Side-chain swaps in an antibody Fv against a ureidoglycine aminohydrolase cupin protein

The target was an (S)-ureidoglycine aminohydrolase cupin domain-containing protein from Pseudomonadota, or possibly one domain of it. Its site comprised an exposed loop and neighbouring strands. All structures and binding effects here came from prediction and scoring, not from experiment.

Target sequence: MTIQKFADVTTAELPSLDLPGIDALMKDFATQGTSGAPITFGMFRMSSGEPLAYDYEFDEYKLVLEGEIDVKDESGTTTTFTTGDVIQFAKGDKVVFSSASTGLAFYVAQR

Starting Fv: VH: EVQLVESGGGLVQPGGSLRLSCAASGYTFTSYGMHWVRQAPGKGLEWVARVEPSSGSTSYNQKFKGRFTLSVDNSKNTAYLQMNSLRAEDTAVYYCARGVHDWWGQGTLVTVSS VL: DIQMTQSPSSLSASVGDRVTITCRSSQSVSAGSMFHQLHWYQQKPGKAPKLLIYTIKYLLSGVPSRFSGSGSGTDFTLTISSLQPEDFATYFCSQEYDGISTFGQGTKVEIK

Here is the predicted structure of the unmutated complex.
């Protein structure tokens, strides 16, 4: 296994999810591991607009690098995550992402 | 109020060229991809190409690669479809549509006929 | 290269009927992945298409609740629970995969 560098991921241009009224950008940068235990990392930006509903079918962590990301769970509780905060998502979680302004996160997911 | 306005359609002879424009307003142009989709008379929808305005990155239906070029001018909030080496089967209404096609223009007719 | 096949190609129904249109993809759509998107559109004669449902099951704002979407893998369904006169139209599905969009051939719904 060779150490690899993925340069400048925090400033990379991210493609839009292209969803109606939703201002969200995301890119998977790399996937490694076997088909039974893959791991993917990428970048996600959530900005103000319509909220983004998402049904997790895998485990994931997001680390907020700048700004703020709001996450509403199935109970209706919204938690705001800011720079330095980590968000844990488990397979089966149903969440809604939003932001009052914009927030950028690095993520690692089992997929 | 989002608006997408296509222009540049018309009659052209086989082998000719035409440039279509899609002028966008009412939203942040660089926040959504821009697509071209065409519909031949009496037929279904056919995706042509997509451009990501923020990066200029493009994807094309393989059927049109090499003949059609999609670009953007972000200072004018406008996407362009340059169509070259046109054929009779390219006759269609050409729509621009943003994102997952949640907003469509009115379409512009391209007729390729001798 | 993904192919999308709709069934039926056309149908006739009465106001109040439940209508079901299916869309089959030649390649599996990963559930829960935002990179693989399946969408449904309505097109009335002489008009541009309108998005009804995005990402399999989410209704666009302003779309009546009689429309619903479901499915997974390669098989997807648009349902109109109680057909209305304004639902006379052609319906298309689409899939986006790896930056490429593909439309189904369409299903024409005629009101008796």

Numbering runs sequentially along each chain. Antibody residues are marked VH or VL, and unmarked residues are the target's. Each mutant was built on the reference, the best design so far, and compared with it.

Initially, VH Arg50 formed a salt bridge with the loop's Asp18, while VH Glu52 and VL Glu96 put like charges nearby. VL Tyr54 and VL Leu60 lay against Pro20.

The first mutant combined VH p.Gly99Arg with VL p.Ala31Val/p.Ser33Arg. VH Gly99 had grazed Asp18, VL Ser33 had grazed Tyr54, and VL Ala31 had no steady partner. It scored below the reference and gave no reliable pose, so contacts could not explain why.

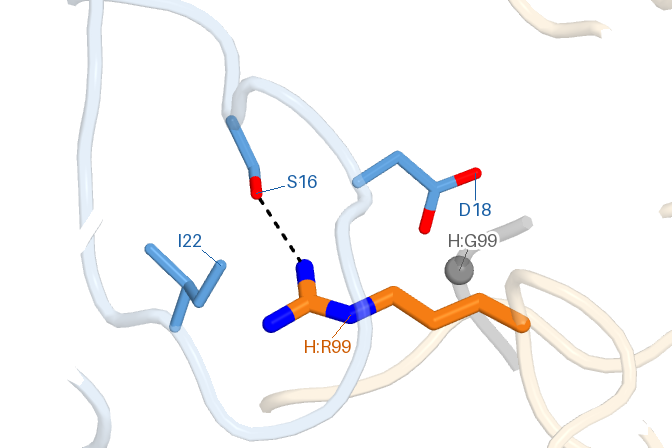
VH p.Gly99Arg near Ser16, Asp18 and Ile22, with the old side chain gray, the new one orange and target residues blue. In every panel, a dashed line is a polar contact in that particular model; some don't hold up in repeat predictions, and the text doesn't count them.

In VH p.Tyr32Phe/p.Glu52Phe/p.Gly99Asp, the outgoing tyrosine had hydrogen-bonded to the Gly21 backbone, and the other two residues had bordered Asp18. The set was predicted to be tolerated, without displacing the reference. VH Phe52 covered Pro15, Ser16 and Asp18, and VH Asp99 bonded to Gly21, which VH Phe32 merely touched. Removing one acid near Asp18 while adding another may have cancelled out.

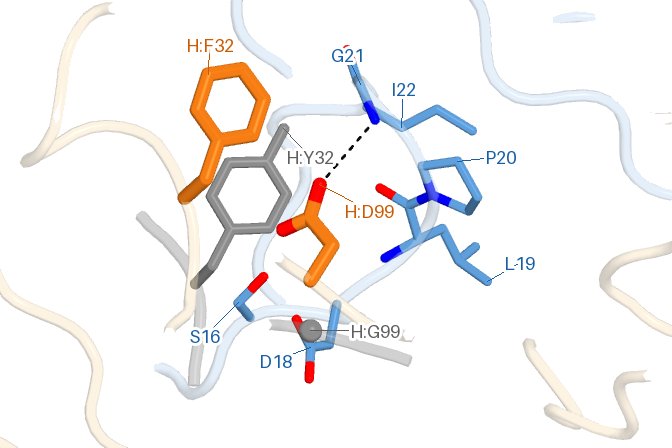
VH p.Tyr32Phe/p.Gly99Asp beside Asp18, Pro20 and Gly21.

VH p.Gly33Tyr with VL p.Ala31Lys/p.Tyr54Phe altered a glycine whose backbone bonded to Asp18, an uninvolved alanine and a ring on Pro20. This mutant was predicted to bind worse. No dependable pose emerged, though a tyrosine so near Asp18 might have crowded the loop.

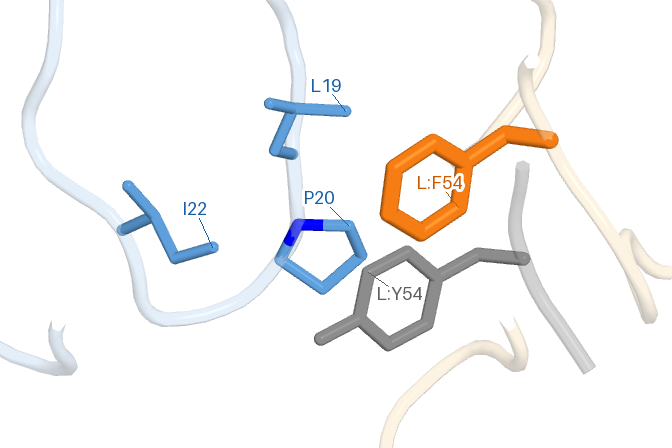
VL p.Tyr54Phe with Leu19, Pro20 and Ile22.

Next came VL p.Ser30Thr/p.Glu96Arg, replacing a serine without steady contact and the CDR-L3 acid facing Asp18. The modelled interaction got stronger, and this became the reference. VL Arg96 formed a salt bridge with Asp18 and bonded to the Ser16 and Leu17 backbones, while VL Thr30 only brushed Glu57. Turning repulsion into attraction probably helped, although neither swap was tested alone.

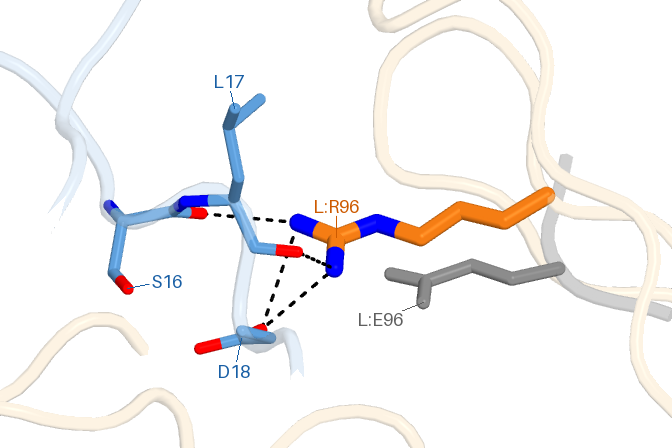
VL p.Glu96Arg beside Ser16, Leu17 and Asp18.

VH p.Val100Thr was paired with VL p.Ser33Ile/p.Met34Tyr. The valine had lain against Asp18 and Leu19, the serine near Tyr54, and the methionine among Leu17, Met26, Phe44, Leu52 and Tyr54. The mutant came out behind in the prediction. VH Thr100 lost Leu19, and VL Tyr34 reached toward Glu60 and Lys62. Its new hydrogen bonds perhaps failed to repay the lost hydrophobic packing.

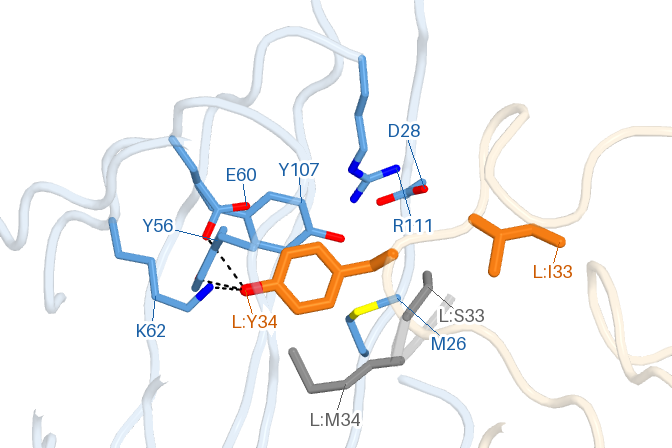
VL p.Ser33Ile/p.Met34Tyr near Met26, Glu60, Lys62 and Arg111, with the old binder laid onto the new pose.

VH p.Ser31Thr with VL p.Ser33His/p.Arg96Tyr replaced serines that skimmed Ser16 and Tyr54, plus the arginine bridging to Asp18. Predicted binding improved, and all three were carried forward. VH Thr31 made a backbone bond to Ser16 and touched Asp23, VL His33 bonded to Arg111, and VL Tyr96 rested on Asp18. These contacts apparently outweighed the lost salt bridge.

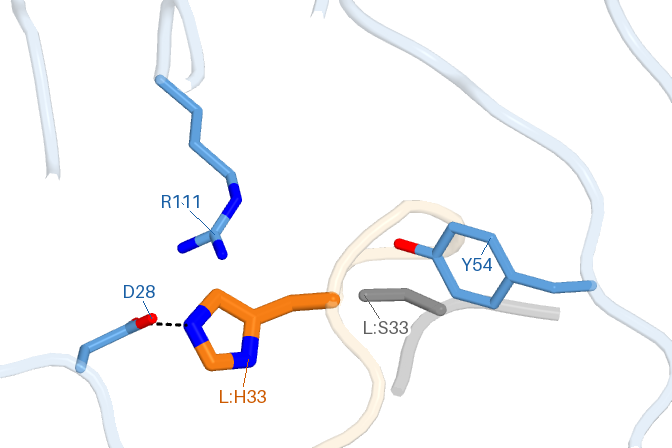
VL p.Ser33His with Asp28, Tyr54 and Arg111.

Both residues replaced in VH p.Val100Thr with VL p.Tyr96Lys had pressed against Asp18. The pair scored far below the reference. VL Lys96 supplied a salt bridge and VH Thr100 another hydrogen bond, but VH Thr31 lost Ser16 and Asp23. Extra polar bonds seemingly could not offset a loosened CDR-H1.

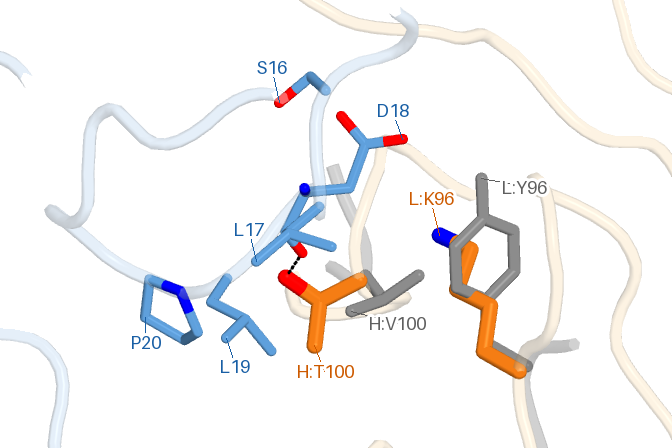
VH p.Val100Thr and VL p.Tyr96Lys along Ser16 to Pro20.

VH p.Arg50Lys/p.Gly99Pro changed the CDR-H2 salt-bridge partner of Asp18 and the glycine just beside that acid. It was predicted to be highly damaging, and no pose was trustworthy. Lysine lacks arginine's broad hydrogen-bonding head and proline restricts the backbone, so either could have been responsible.

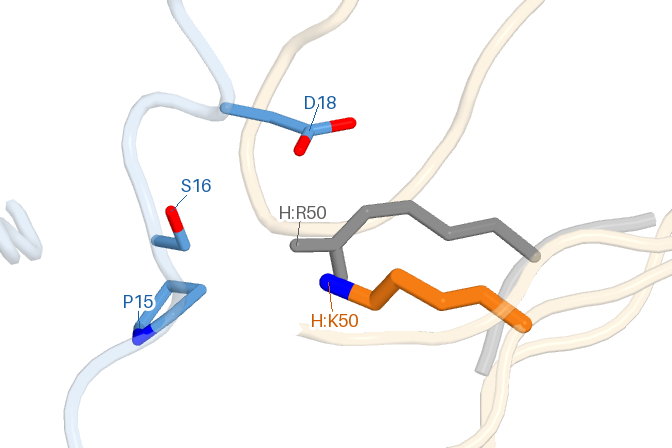
VH p.Arg50Lys near Pro15, Ser16 and Asp18.

Another mutant joined VH p.Ser54Leu to VL p.Gly32His/p.Phe35Ile. The serine had skimmed Glu13, the glycine's backbone had bonded to Tyr54, and the phenylalanine had covered Leu17 and Met26 through Asp28. The modelled interaction got much weaker. VL His32 lost the backbone bond and VL Ile35 touched only Leu17 and Tyr54, suggesting that CDR-L1 fitted less well.

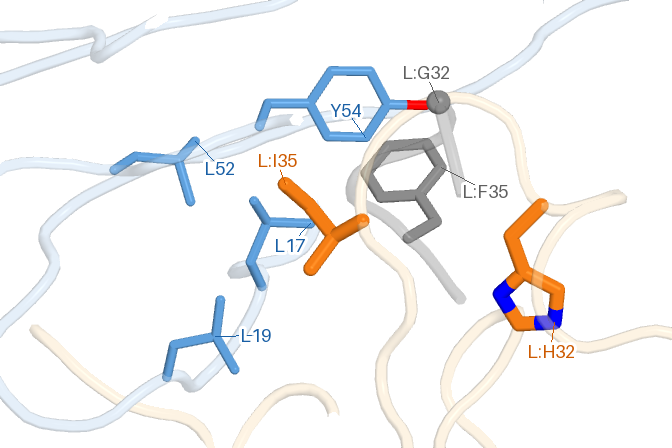
VL p.Gly32His/p.Phe35Ile near Leu17, Leu52 and Tyr54, with the old binder superposed on the new pose.

VL p.Met34Phe/p.Tyr54Phe/p.Tyr96Arg altered a methionine nestled against Leu17, Met26, Leu52, Tyr54 and Phe97, and tyrosines on Pro20 and Asp18. It fell far behind in the prediction. VL Arg96 restored its salt bridge and VL Phe54 kept Pro20, but VL Phe34 lost Leu17, Leu52 and Phe97. A rigid ring may have suited that surface less than flexible methionine.

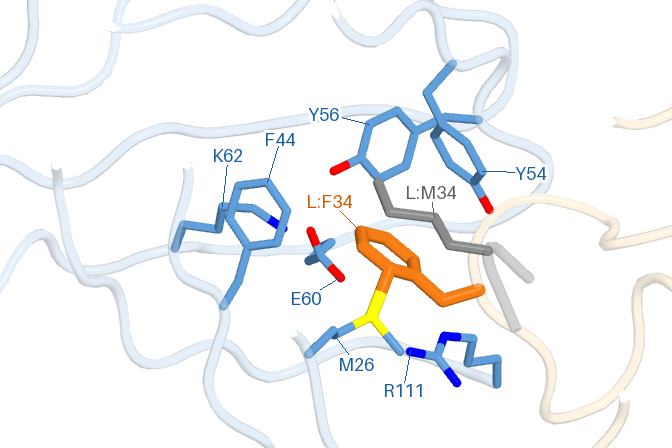
VL p.Met34Phe with Met26, Phe44 and Tyr54.

The related VL p.Met34Phe/p.Leu60Gln/p.Tyr96Arg changed the same methionine and CDR-L3 tyrosine, along with a leucine on Pro20. Predicted binding was worse. VL Gln60 still touched Pro20, but VL Phe34 found no steady partner and VH Thr31 let go of the target, either of which could have hurt.

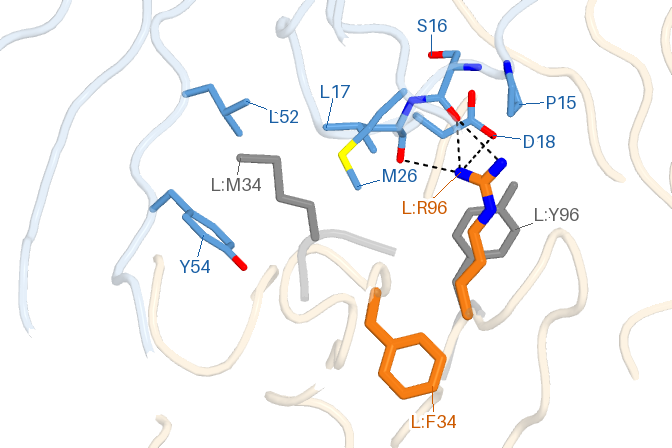
VL p.Met34Phe/p.Tyr96Arg near Leu17, Asp18 and Met26.

VL p.Phe35Val/p.Leu60Gln/p.Tyr96Arg left the methionine alone and instead shrank the ring spanning Leu17 and Met26 through Asp28. This scored below the reference. VL Arg96 again paired with Asp18, but VL Val35 reached only Met26, probably being too short to cover the patch.

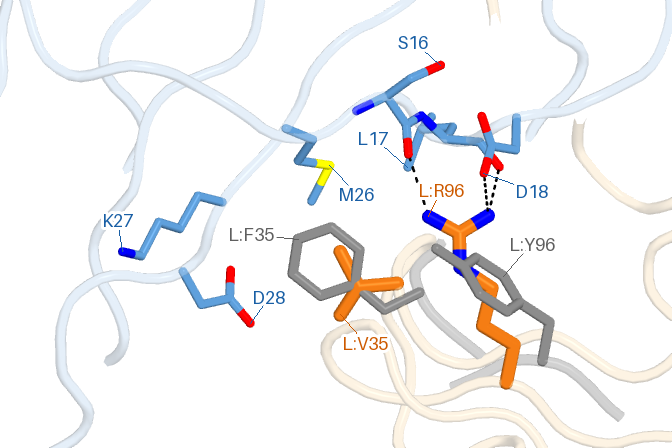
VL p.Phe35Val/p.Tyr96Arg with Leu17, Asp18, Met26 and Asp28.

VL p.Tyr54Phe/p.Tyr96Arg/p.Gly99Thr replaced the tyrosines on Pro20 and Asp18 and a glycine with no steady contact. The combination was predicted to be advantageous and became the reference. VL Phe54 retained Pro20, VL Arg96 gripped Ser16 through Asp18, and VL Thr99 added packing on Pro15. The first two swaps had scored far below the same reference alongside VL p.Met34Phe, so keeping methionine, adding threonine, or both likely made the difference.

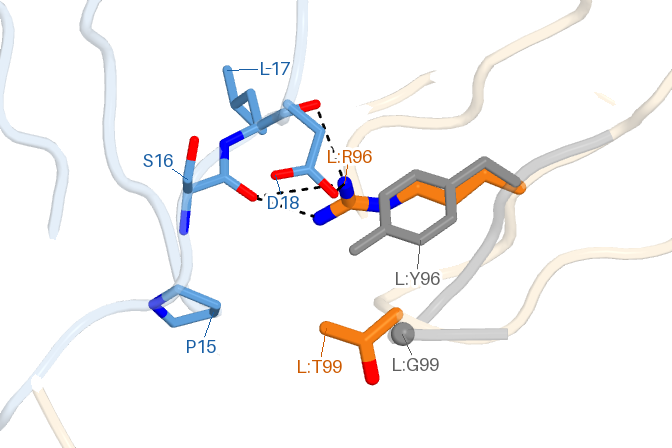
VL p.Tyr96Arg/p.Gly99Thr along Pro15 to Asp18.

VH p.Gly99Tyr with VL p.Thr30Tyr/p.Met34Lys changed residues that brushed Asp18 and Glu57, and a methionine that by now had no steady partner. The mutant was predicted to bind much worse. Without a credible pose, the cause stayed unclear.

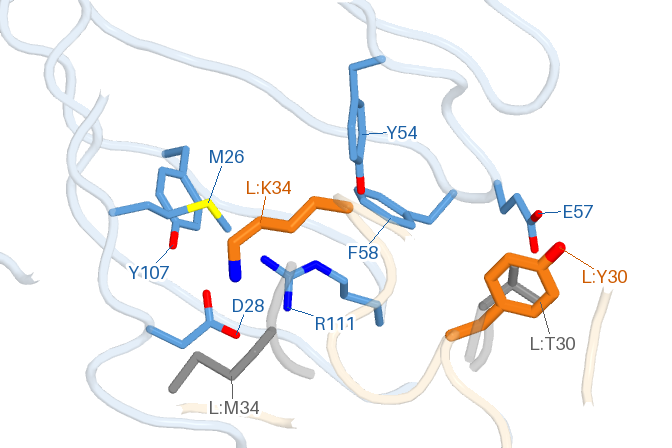
VL p.Thr30Tyr/p.Met34Lys near Met26, Tyr54 and Glu57, with the mutant laid onto the earlier design's pose.

VH p.Gly99His with VL p.Tyr58Ile/p.Arg96Thr replaced the glycine beside Asp18, a tyrosine on Ala53 and the arginine holding Ser16 through Asp18. It scored far below the reference and had no convincing pose. Threonine could not have supplied the arginine's reach or charge, and histidine may have crowded the loop.

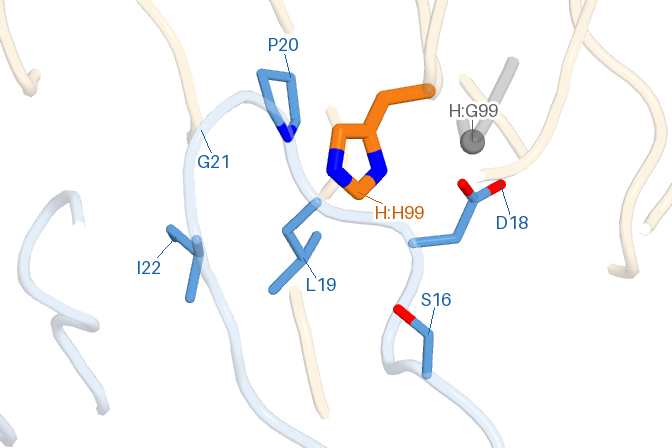
VH p.Gly99His beside Asp18, Leu19 and Gly21.

In VH p.Arg50Tyr/p.Glu52Arg with VL p.Met34Tyr, the outgoing arginine had bridged to Asp18, both VH residues had bonded to the Ser16 backbone, and the methionine had been unengaged. The modelled interaction weakened sharply. VL Tyr34 met Leu17 and Met26, but VH Tyr50 offered Asp18 no charge and VH Arg52 only touched Pro15. Losing the salt bridge and the Ser16 bonds was a plausible cause.

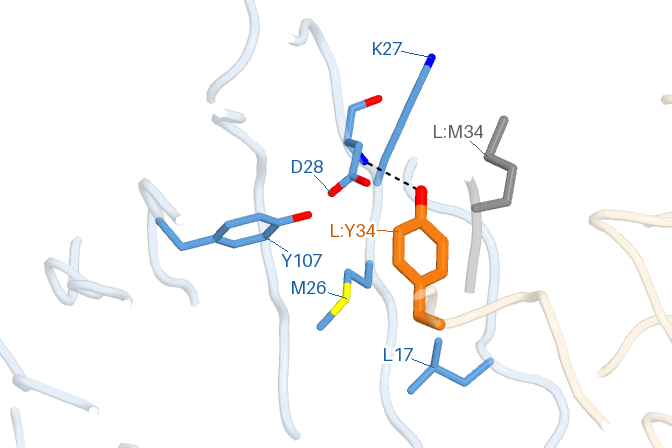
VL p.Met34Tyr near Leu17 and Met26, with the old binder laid onto the new pose.

The best design carried VH p.Ser31Thr and VL p.Ser30Thr/p.Ser33His/p.Tyr54Phe/p.Glu96Arg/p.Gly99Thr. It scored far above the start, with a confidently predicted interface.

Final Fv: VH: EVQLVESGGGLVQPGGSLRLSCAASGYTFTTYGMHWVRQAPGKGLEWVARVEPSSGSTSYNQKFKGRFTLSVDNSKNTAYLQMNSLRAEDTAVYYCARGVHDWWGQGTLVTVSS VL: DIQMTQSPSSLSASVGDRVTITCRSSQSVTAGHMFHQLHWYQQKPGKAPKLLIFTIKYLLSGVPSRFSGSGSGTDFTLTISSLQPEDFATYFCSQRYDTISTFGQGTKVEIK

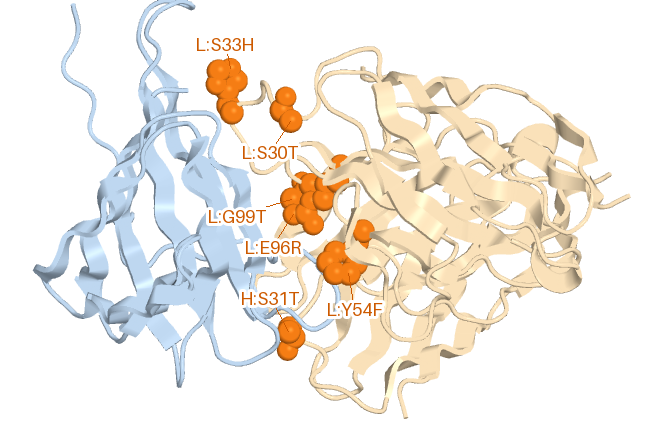
The whole final complex, with the target pale blue, the binder pale orange and side chains differing from the start as orange spheres.

Overall, the predictions favored enclosing the loop from Pro15 to Gly21. Asp18 was its centre, met by arginines at VH 50 and VL 96, by VH His35, and by the backbones of VH Gly33 and VH Val100. Tyrosine also served at VL 96, and a salt bridge there never guaranteed a gain. Hydrophobic surfaces were preferred elsewhere: VH Val100 on Leu19, VL Phe35 on Leu17 and Met26, and VL Phe54 and VL Leu60 on Pro20. Threonines at VH 31 and VL 99 added contacts at the edges.

The predictions disfavored bulky or rigid residues at VH 99, replacing VH Arg50, VH Val100 or VL Met34, and shrinking VL Phe35. Because swaps always came in groups, these preferences remained inferences.